The target is a nucleoside triphosphate pyrophosphatase from Actinomycetota. The site is a helical stretch near its N terminus, together with the flanking loops and a few residues from later in the chain.

Target sequence: MSGIKDRLILASGSPQRFSLLVQAGFEPEVRVPEVDESILVGESANSLVERLSVKKLDAVINVGECGVAADTVVSINEKILGKPGTPEIALEMLQTLSGVTHQVITGVALSGPKGRRSLIVATQVKWRDLTKEEIVNYIQTGEPLDKAGGYGIQGGGKNFVVSYEGSFDNIVGLPVDEVISCLNELGCDCSK

Starting design, a 64-residue minibinder: QRRIDIDDEEIREILERIKEAKARGDIEEFYRLLRELYKILKRNAGGFSDEEVKAISMDIVNRV

Backbone model:
Amino acid sequence: MSGIKDRLILASGSPQRFSLLVQAGFEPEVRVPEVDESILVGESANSLVERLSVKKLDAVINVGECGVAADTVVSINEKILGKPGTPEIALEMLQTLSGVTHQVITGVALSGPKGRRSLIVATQVKWRDLTKEEIVNYIQTGEPLDKAGGYGIQGGGKNFVVSYEGSFDNIVGLPVDEVISCLNELGCDCSK
Amino acid sequence: QRRIDIDDEEIREILERIKEAKARGDIEEFYRLLRELYKILKRNAGGFSDEEVKAISMDIVNRV
Repeated sequence: MSGIKDRLILASGSPQRFSLLVQAGFEPEVRVPEVDESILVGESANSLVERLSVKKLDAVINVGECGVAADTVVSINEKILGKPGTPEIALEMLQTLSGVTHQVITGVALSGPKGRRSLIVATQVKWRDLTKEEIVNYIQTGEPLDKAGGYGIQGGGKNFVVSYEGSFDNIVGLPVDEVISCLNELGCDCSK
Repeated sequence: QRRIDIDDEEIREILERIKEAKARGDIEEFYRLLRELYKILKRNAGGFSDEEVKAISMDIVNRV
């Protein structure tokens, strides 16, 4: 049977996650989940991304379907850095990240014929020291305002990174190699 | 790393269609066009490695 594969449901509105999967050879069907993404009082980064990725998948997936959902945060010194929303908050976040190592943490929830899986993937990211001028210029691009931790790794943030340990795709938005491995284990034949 | 010419008529046309689909909230068309963008970049990427094409594609995606 040529060309017939299991459909992959992407429970995310992220163009980056969609494009990562397309580049990996999938043809994902997008189902955008509408869930409350509020952080629970005292919740760790790991608990948050695990809970939200599961919640997002559950919102759109039907039993037996092959699907993936994710939730990504930036974490430094056990503090979760969300989307800044304003230039003032972006300045504070970028100054916090300047010259130090932080984590990009993604929770991934997966479904397939053989059941469900949940995993957490962390990538360590080290930044060089940034001047205030560099930070202000970056904020003026508008890019930081809608990104976790106030930066995009493939945009202006590319020039801030000295090194990383772990999955680069995880920094972009989805740890694709781990997703592929789990989909195979769950009995999904989605890749072309 | 070489750059694909983003002033290419085919690439410029699909980028405008992507922006229009996004602006009107046409989710199905938006993702269909993102998939088509990748195919166009692969066809127009003579001399670039697969990894170079992926990087160029994602750079464009980050801007839409």

The binder meets this site with its second and third helices. All structures and effects on binding here come from computation, and none has been measured.

## Candidate 1: position 61

Versus the starting design, V to I at position 61 is predicted to bind worse. In helix 3, valine rests against the target's P15 and S19, while isoleucine keeps only P15. The extra carbon may fit poorly.

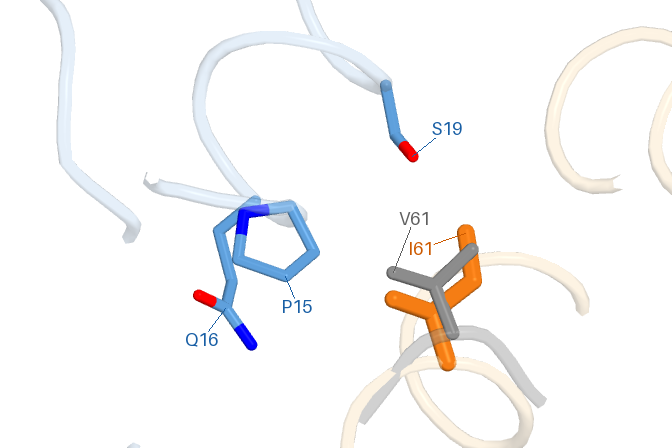
V to I at position 61 near target P15, Q16 and S19, with the old side chain gray, the new one orange and target residues blue. Here and below, any dashes link polar atoms that lie close in one sampled model; some don't hold up in repeat predictions, and the text doesn't count them.

## Candidate 2: position 34

The model suggests that L to Y at position 34 greatly hinders recognition. This helix 2 leucine nestles against target P15 and F18. With tyrosine, no reliable binding pose emerges, perhaps because a large, polar-tipped ring does not fit there.

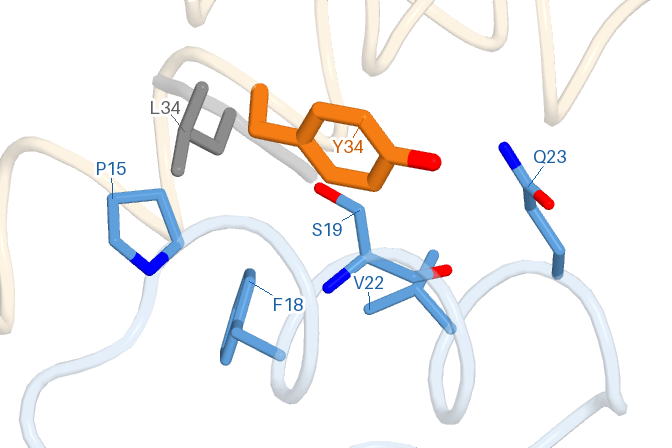
L to Y at position 34, overlaid on the earlier pose near target P15 and F18.

## Candidate 3: positions 35 and 38

With R to V at position 35 and Y to S at position 38, the variant looks like a much worse binder. Originally, R35 touches target F18 and hydrogen bonds to the P28 backbone, while Y38 covers target V22 and Q23. Both replacements are shorter, but the uncertain pose cannot show which matters.

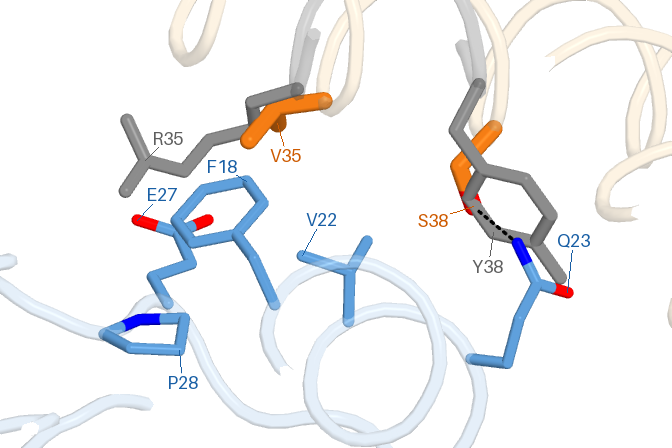
R to V at position 35 and Y to S at position 38, near target F18, V22, Q23 and P28.

## Candidate 4: positions 35 and 54

Combining R to N at position 35 with K to D at position 54 probably binds far worse. Binder K54 lies against target Q23 and hydrogen bonds to it through the backbone. Aspartate shortens that side chain and reverses its charge, but the model cannot place this variant, and neither change is isolated.

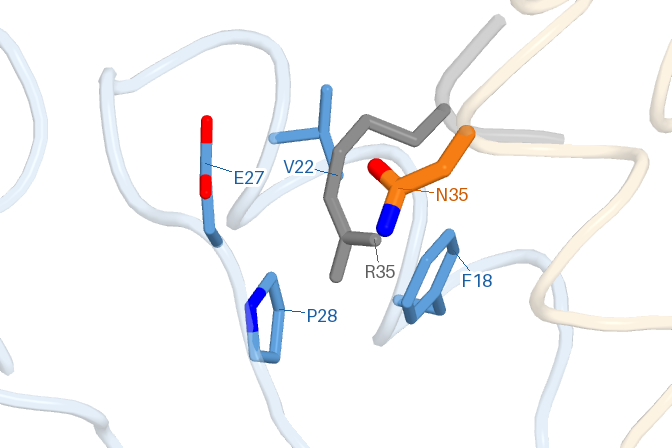
R to N at position 35, near target F18, V22, E27 and P28.

## Candidate 5: positions 30 and 62

If F to M at position 30 and N to R at position 62 are tested together, they should come out far behind. Binder F30 sits on target P15, and N62 hydrogen bonds to target Q16. No convincing complex remains, and either the missing ring or the bulky arginine could be responsible.

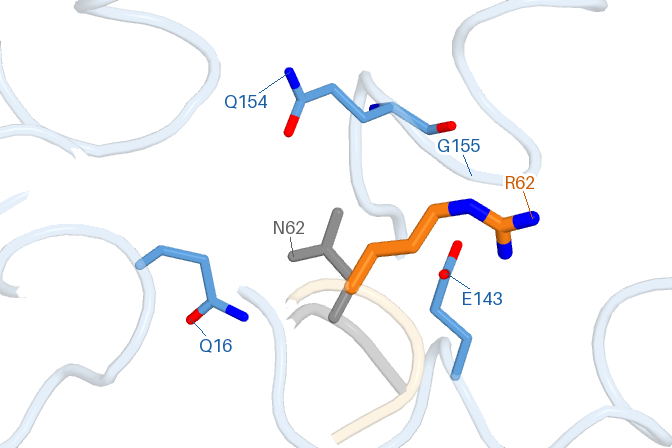
N to R at position 62, near target Q16, E143 and Q154.

## Candidate 6: positions 30 and 61

Pairing F to L at position 30 with V to T at position 61 is predicted to bind much worse, with no dependable pose. Both original residues touch target P15. Proline packs well against aromatic and aliphatic groups, so removing a ring or adding a hydroxyl could each hurt.

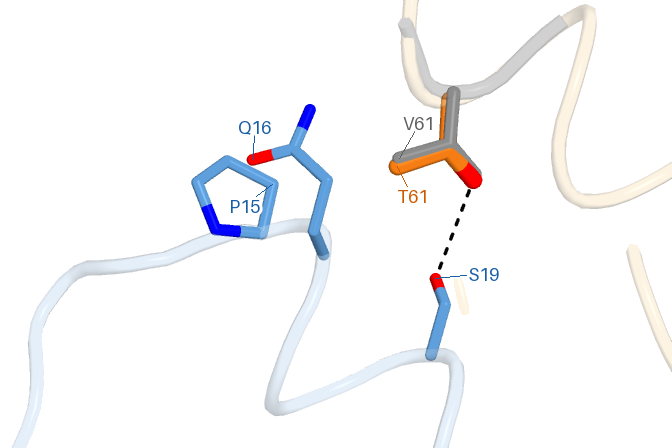
V to T at position 61, near target P15, Q16 and S19.

## Candidate 7: position 58

The model suggests that M to F at position 58 severely hinders recognition. From helix 3, methionine reaches among target Q16, S19, L20, Q154 and V172. Phenylalanine leaves the docking unresolved, plausibly because a rigid ring cannot follow the space a flexible chain fills.

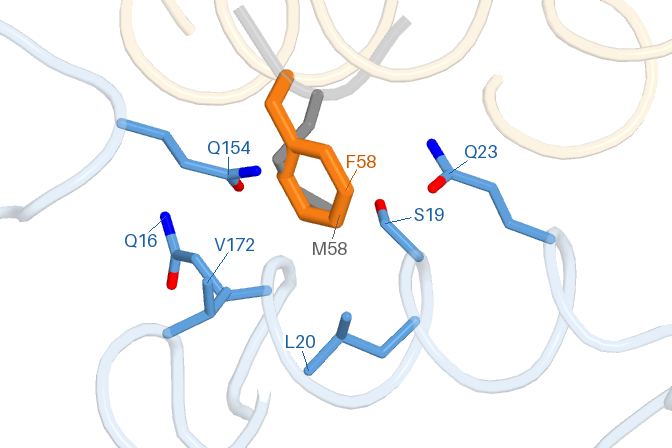
M to F at position 58, near target Q16, S19, L20, Q154 and V172.

## Candidate 8: positions 31 and 59

The variant with Y to N at position 31 and D to T at position 59 looks like a far weaker binder, without a trustworthy pose. Binder Y31 hydrogen bonds to the target's G13 backbone and lies against its F18 and V30, whereas D59 only grazes target Q154. That makes the tyrosine the likelier loss, though this is unproven.

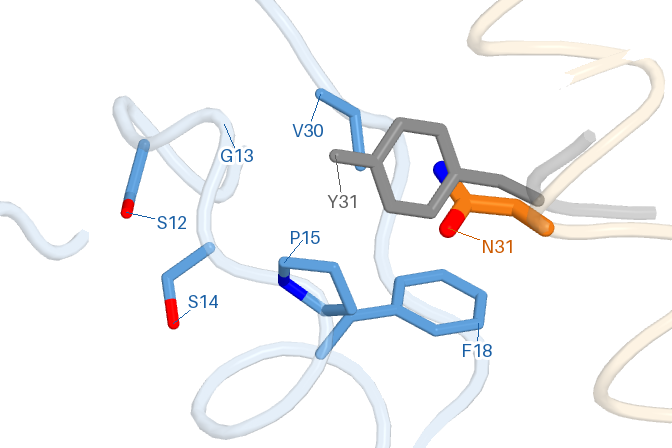
Y to N at position 31, overlaid on the earlier pose near target G13, F18 and V30.

## Candidate 9: positions 34 and 38

Together, L to F at position 34 and Y to R at position 38 probably bind much worse. A ring again replaces the leucine beside target P15 and F18, and a charged chain replaces the ring over target V22 and Q23. With no credible pose, the effects stay entangled.

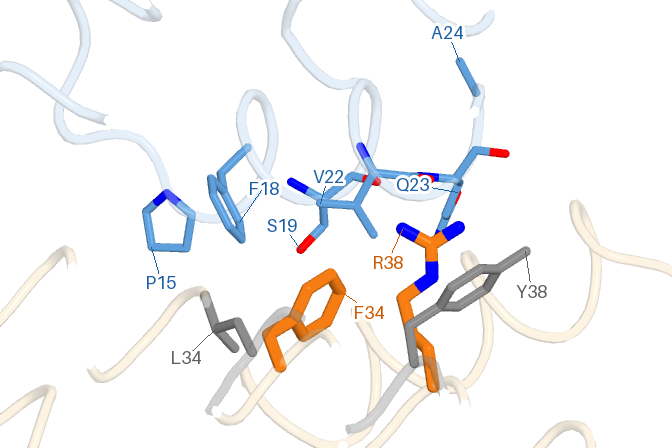
L to F at position 34 and Y to R at position 38, overlaid on the earlier pose near target P15, F18, V22 and Q23.

## Candidate 10: position 34

If L to S at position 34 is tested, it should fall well behind the best design so far. The model finds no firm placement. Small, polar serine presumably cannot replace leucine's hydrophobic cover over target P15 and F18.

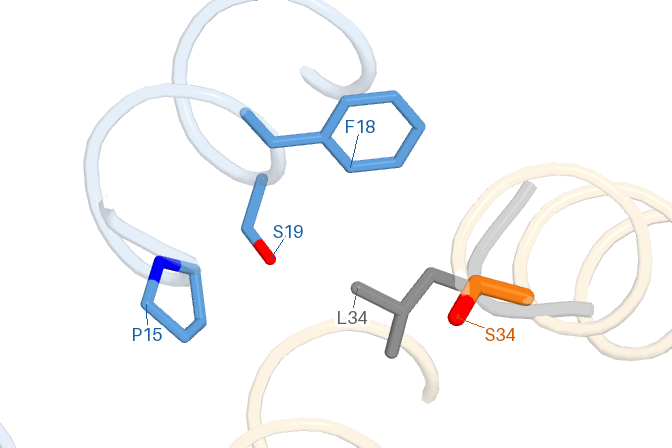
L to S at position 34, near target P15, F18 and S19.

## Candidate 11: positions 30 and 31

Making F to H at position 30 and Y to N at position 31 is predicted to weaken binding greatly, leaving the pose uncertain. Both become more polar, which likely suits the target's nonpolar P15, F18 and V30 poorly. Their separate contributions are unknown.

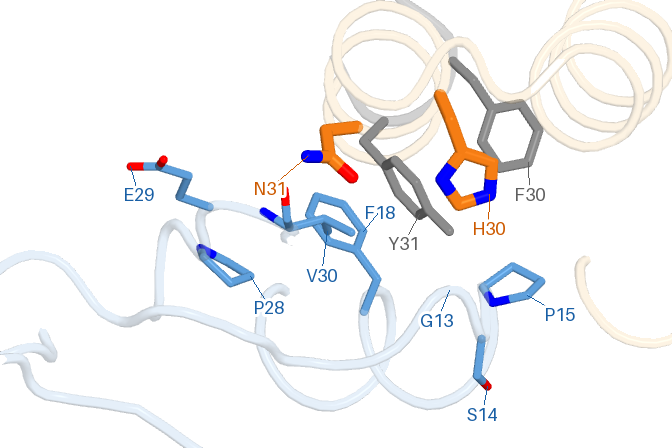
F to H at position 30 and Y to N at position 31, near target G13, P15, F18 and V30.

## Candidate 12: position 34

The model suggests that L to I at position 34 hinders recognition, though less than the earlier replacements here. Isoleucine keeps target F18 but loses P15, which binder Y31 now touches. Since larger, smaller and differently branched residues all fare worse, leucine's shape seems to matter.

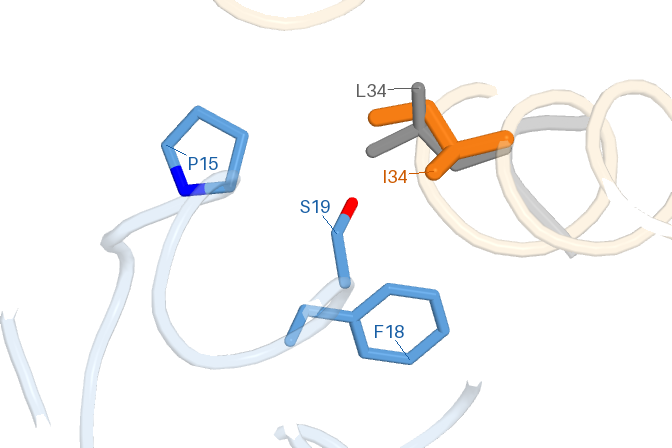
L to I at position 34, near target P15, F18 and S19.

## Candidate 13: position 27

The variant with I to M at position 27 looks like a better binder and becomes the best design so far. Neither residue makes lasting target contact from this helix 2 position, and binder R35 stops packing against target F18. The contacts do not explain the gain.

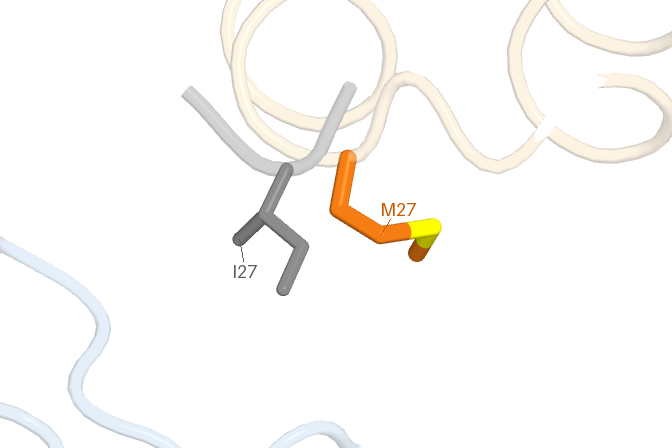
I to M at position 27, with no target residue close enough to draw.

## Candidate 14: positions 57 and 62

Relative to the design carrying M27, S to N at position 57 plus N to A at position 62 probably binds far better, and both changes are carried forward. In helix 3, N57 hydrogen bonds to target Q23 as serine did. A62 leans on target Q154, as N62 does in the M27 design, while binder K54 loses its backbone hydrogen bond to Q23.

Asparagine's longer reach or alanine's preference for helices might help, but the contacts leave the gain unexplained, and neither change can take the credit alone.

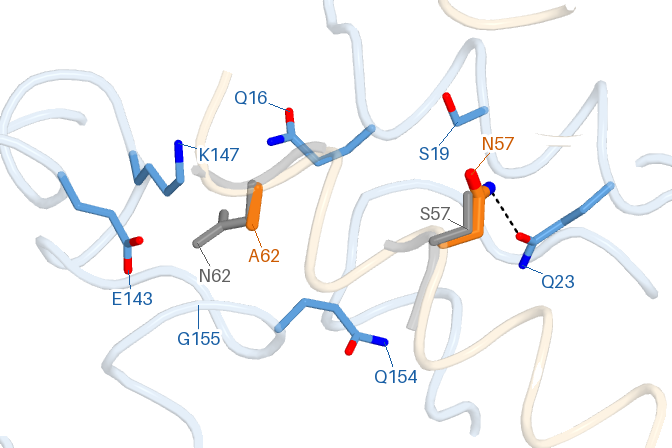
S to N at position 57 and N to A at position 62, near target Q16, Q23 and Q154.

## Candidate 15: position 59

If D to E at position 59 is tested, it should come out about level with the best design so far. Binder D59 now forms a salt bridge with target K158, and glutamate preserves it, so either length seems to serve. The aspartate stays.

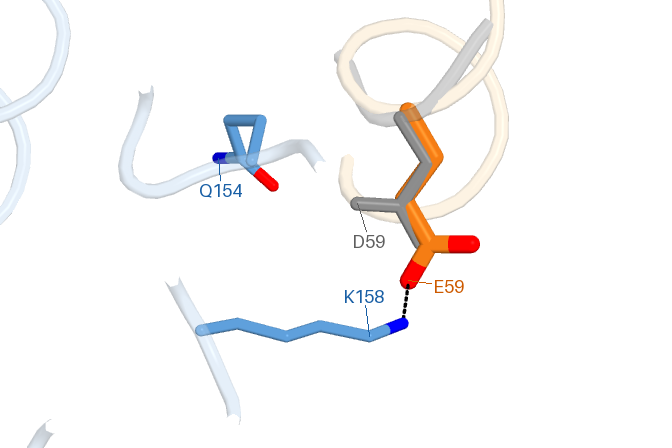
D to E at position 59, near target Q154 and K158.

## Candidate 16: position 48

Versus the best design so far, F to V at position 48 is predicted to bind about equally well and is not kept. Neither side chain engages the target consistently from this binder loop.

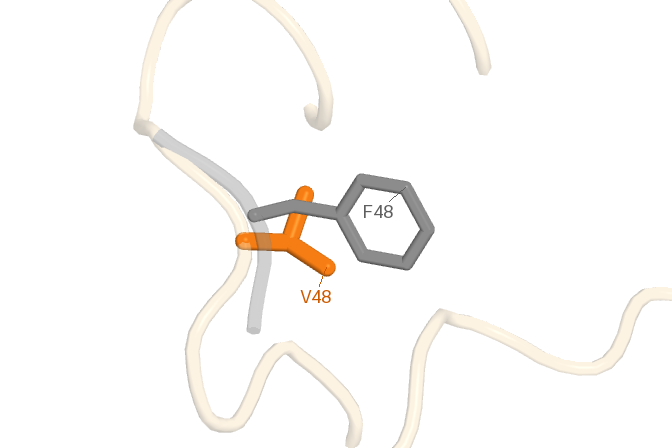
F to V at position 48, with no target residue close enough to draw.

## Candidate 17: positions 15 and 35

The model suggests that L to I at position 15 with R to A at position 35 hardly affects recognition, and neither is kept. Binder position 15, in helix 1, makes no steady target contact. By now R35 only brushes target F18, V22, E27 and P28, while alanine settles against F18 and V22. The arginine appears dispensable in this design.

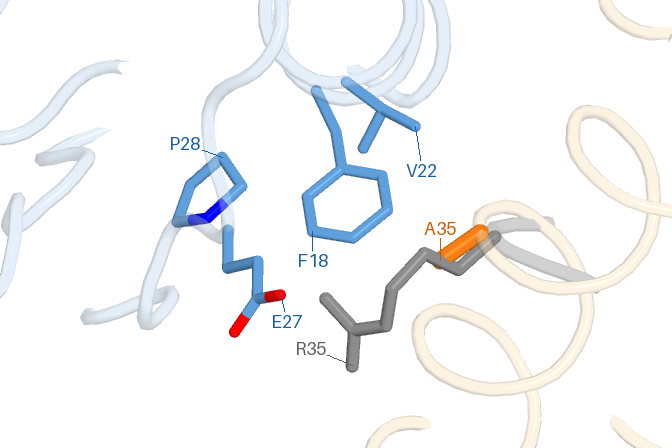
R to A at position 35, near target F18, V22, E27 and P28.

## Candidate 18: positions 50 and 59

The variant with D to E at position 50 and D to E at position 59 looks like neither a better nor a worse binder, so both aspartates stay. Position 50 in helix 3 has no persistent target contact either way, and E59 again pairs with target K158.

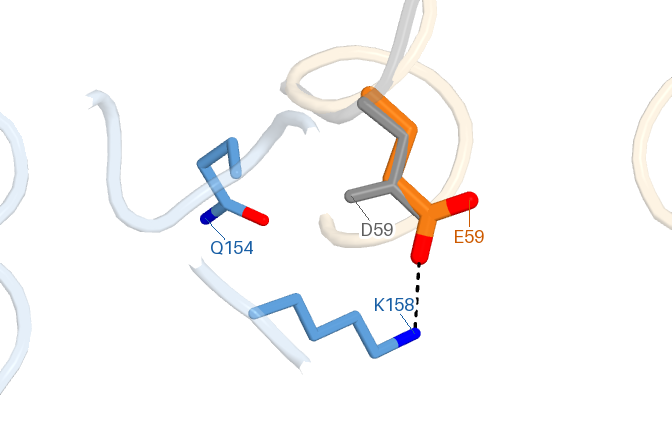
D to E at position 59, near target Q154 and K158.

## What this target wants

The overall best is candidate 14, carrying M27, N57 and A62. It is predicted to bind far better than the starting design, with a confidently modelled interface.

Final sequence: QRRIDIDDEEIREILERIKEAKARGDMEEFYRLLRELYKILKRNAGGFSDEEVKAINMDIVARV

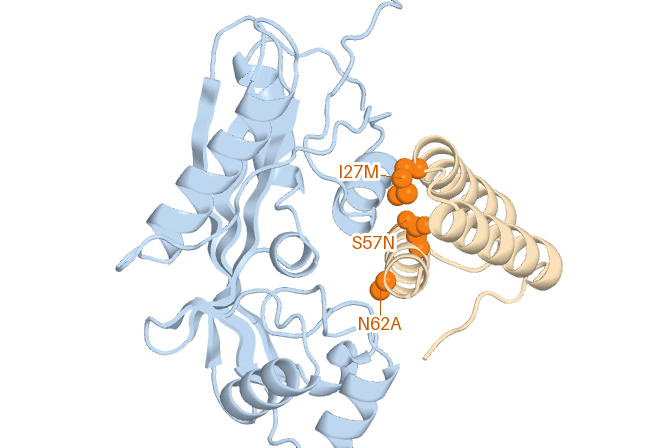
The final complex, with the target pale blue, the binder pale orange and side chains that differ from the start as orange spheres.

The predictions favor closely fitted hydrophobic side chains along the target's P15 to Q23 helix. The clearest cases are binder L34 against P15 and F18, flexible M58 among Q16, S19, L20, Q23 and Q154, and V61 against P15 and S19. Aromatic F30, Y31 and Y38 also look worth keeping, with Y31 hydrogen bonding to the target's G13 backbone, although these were only changed in pairs.

Around that core, the model favors N57 bonding to target Q23 together with a small A62 beside target Q154. Binder K54 also rests on Q23, and either acidic residue at 59 pairs with target K158. M27 is favored for unclear reasons, while positions 15, 35, 48 and 50 tolerate the changes tried in the improved design.

The predictions argue against rings at 34 or 58, serine at 34, isoleucine at 34 or 61, and probably small or more polar replacements for the interface aromatics.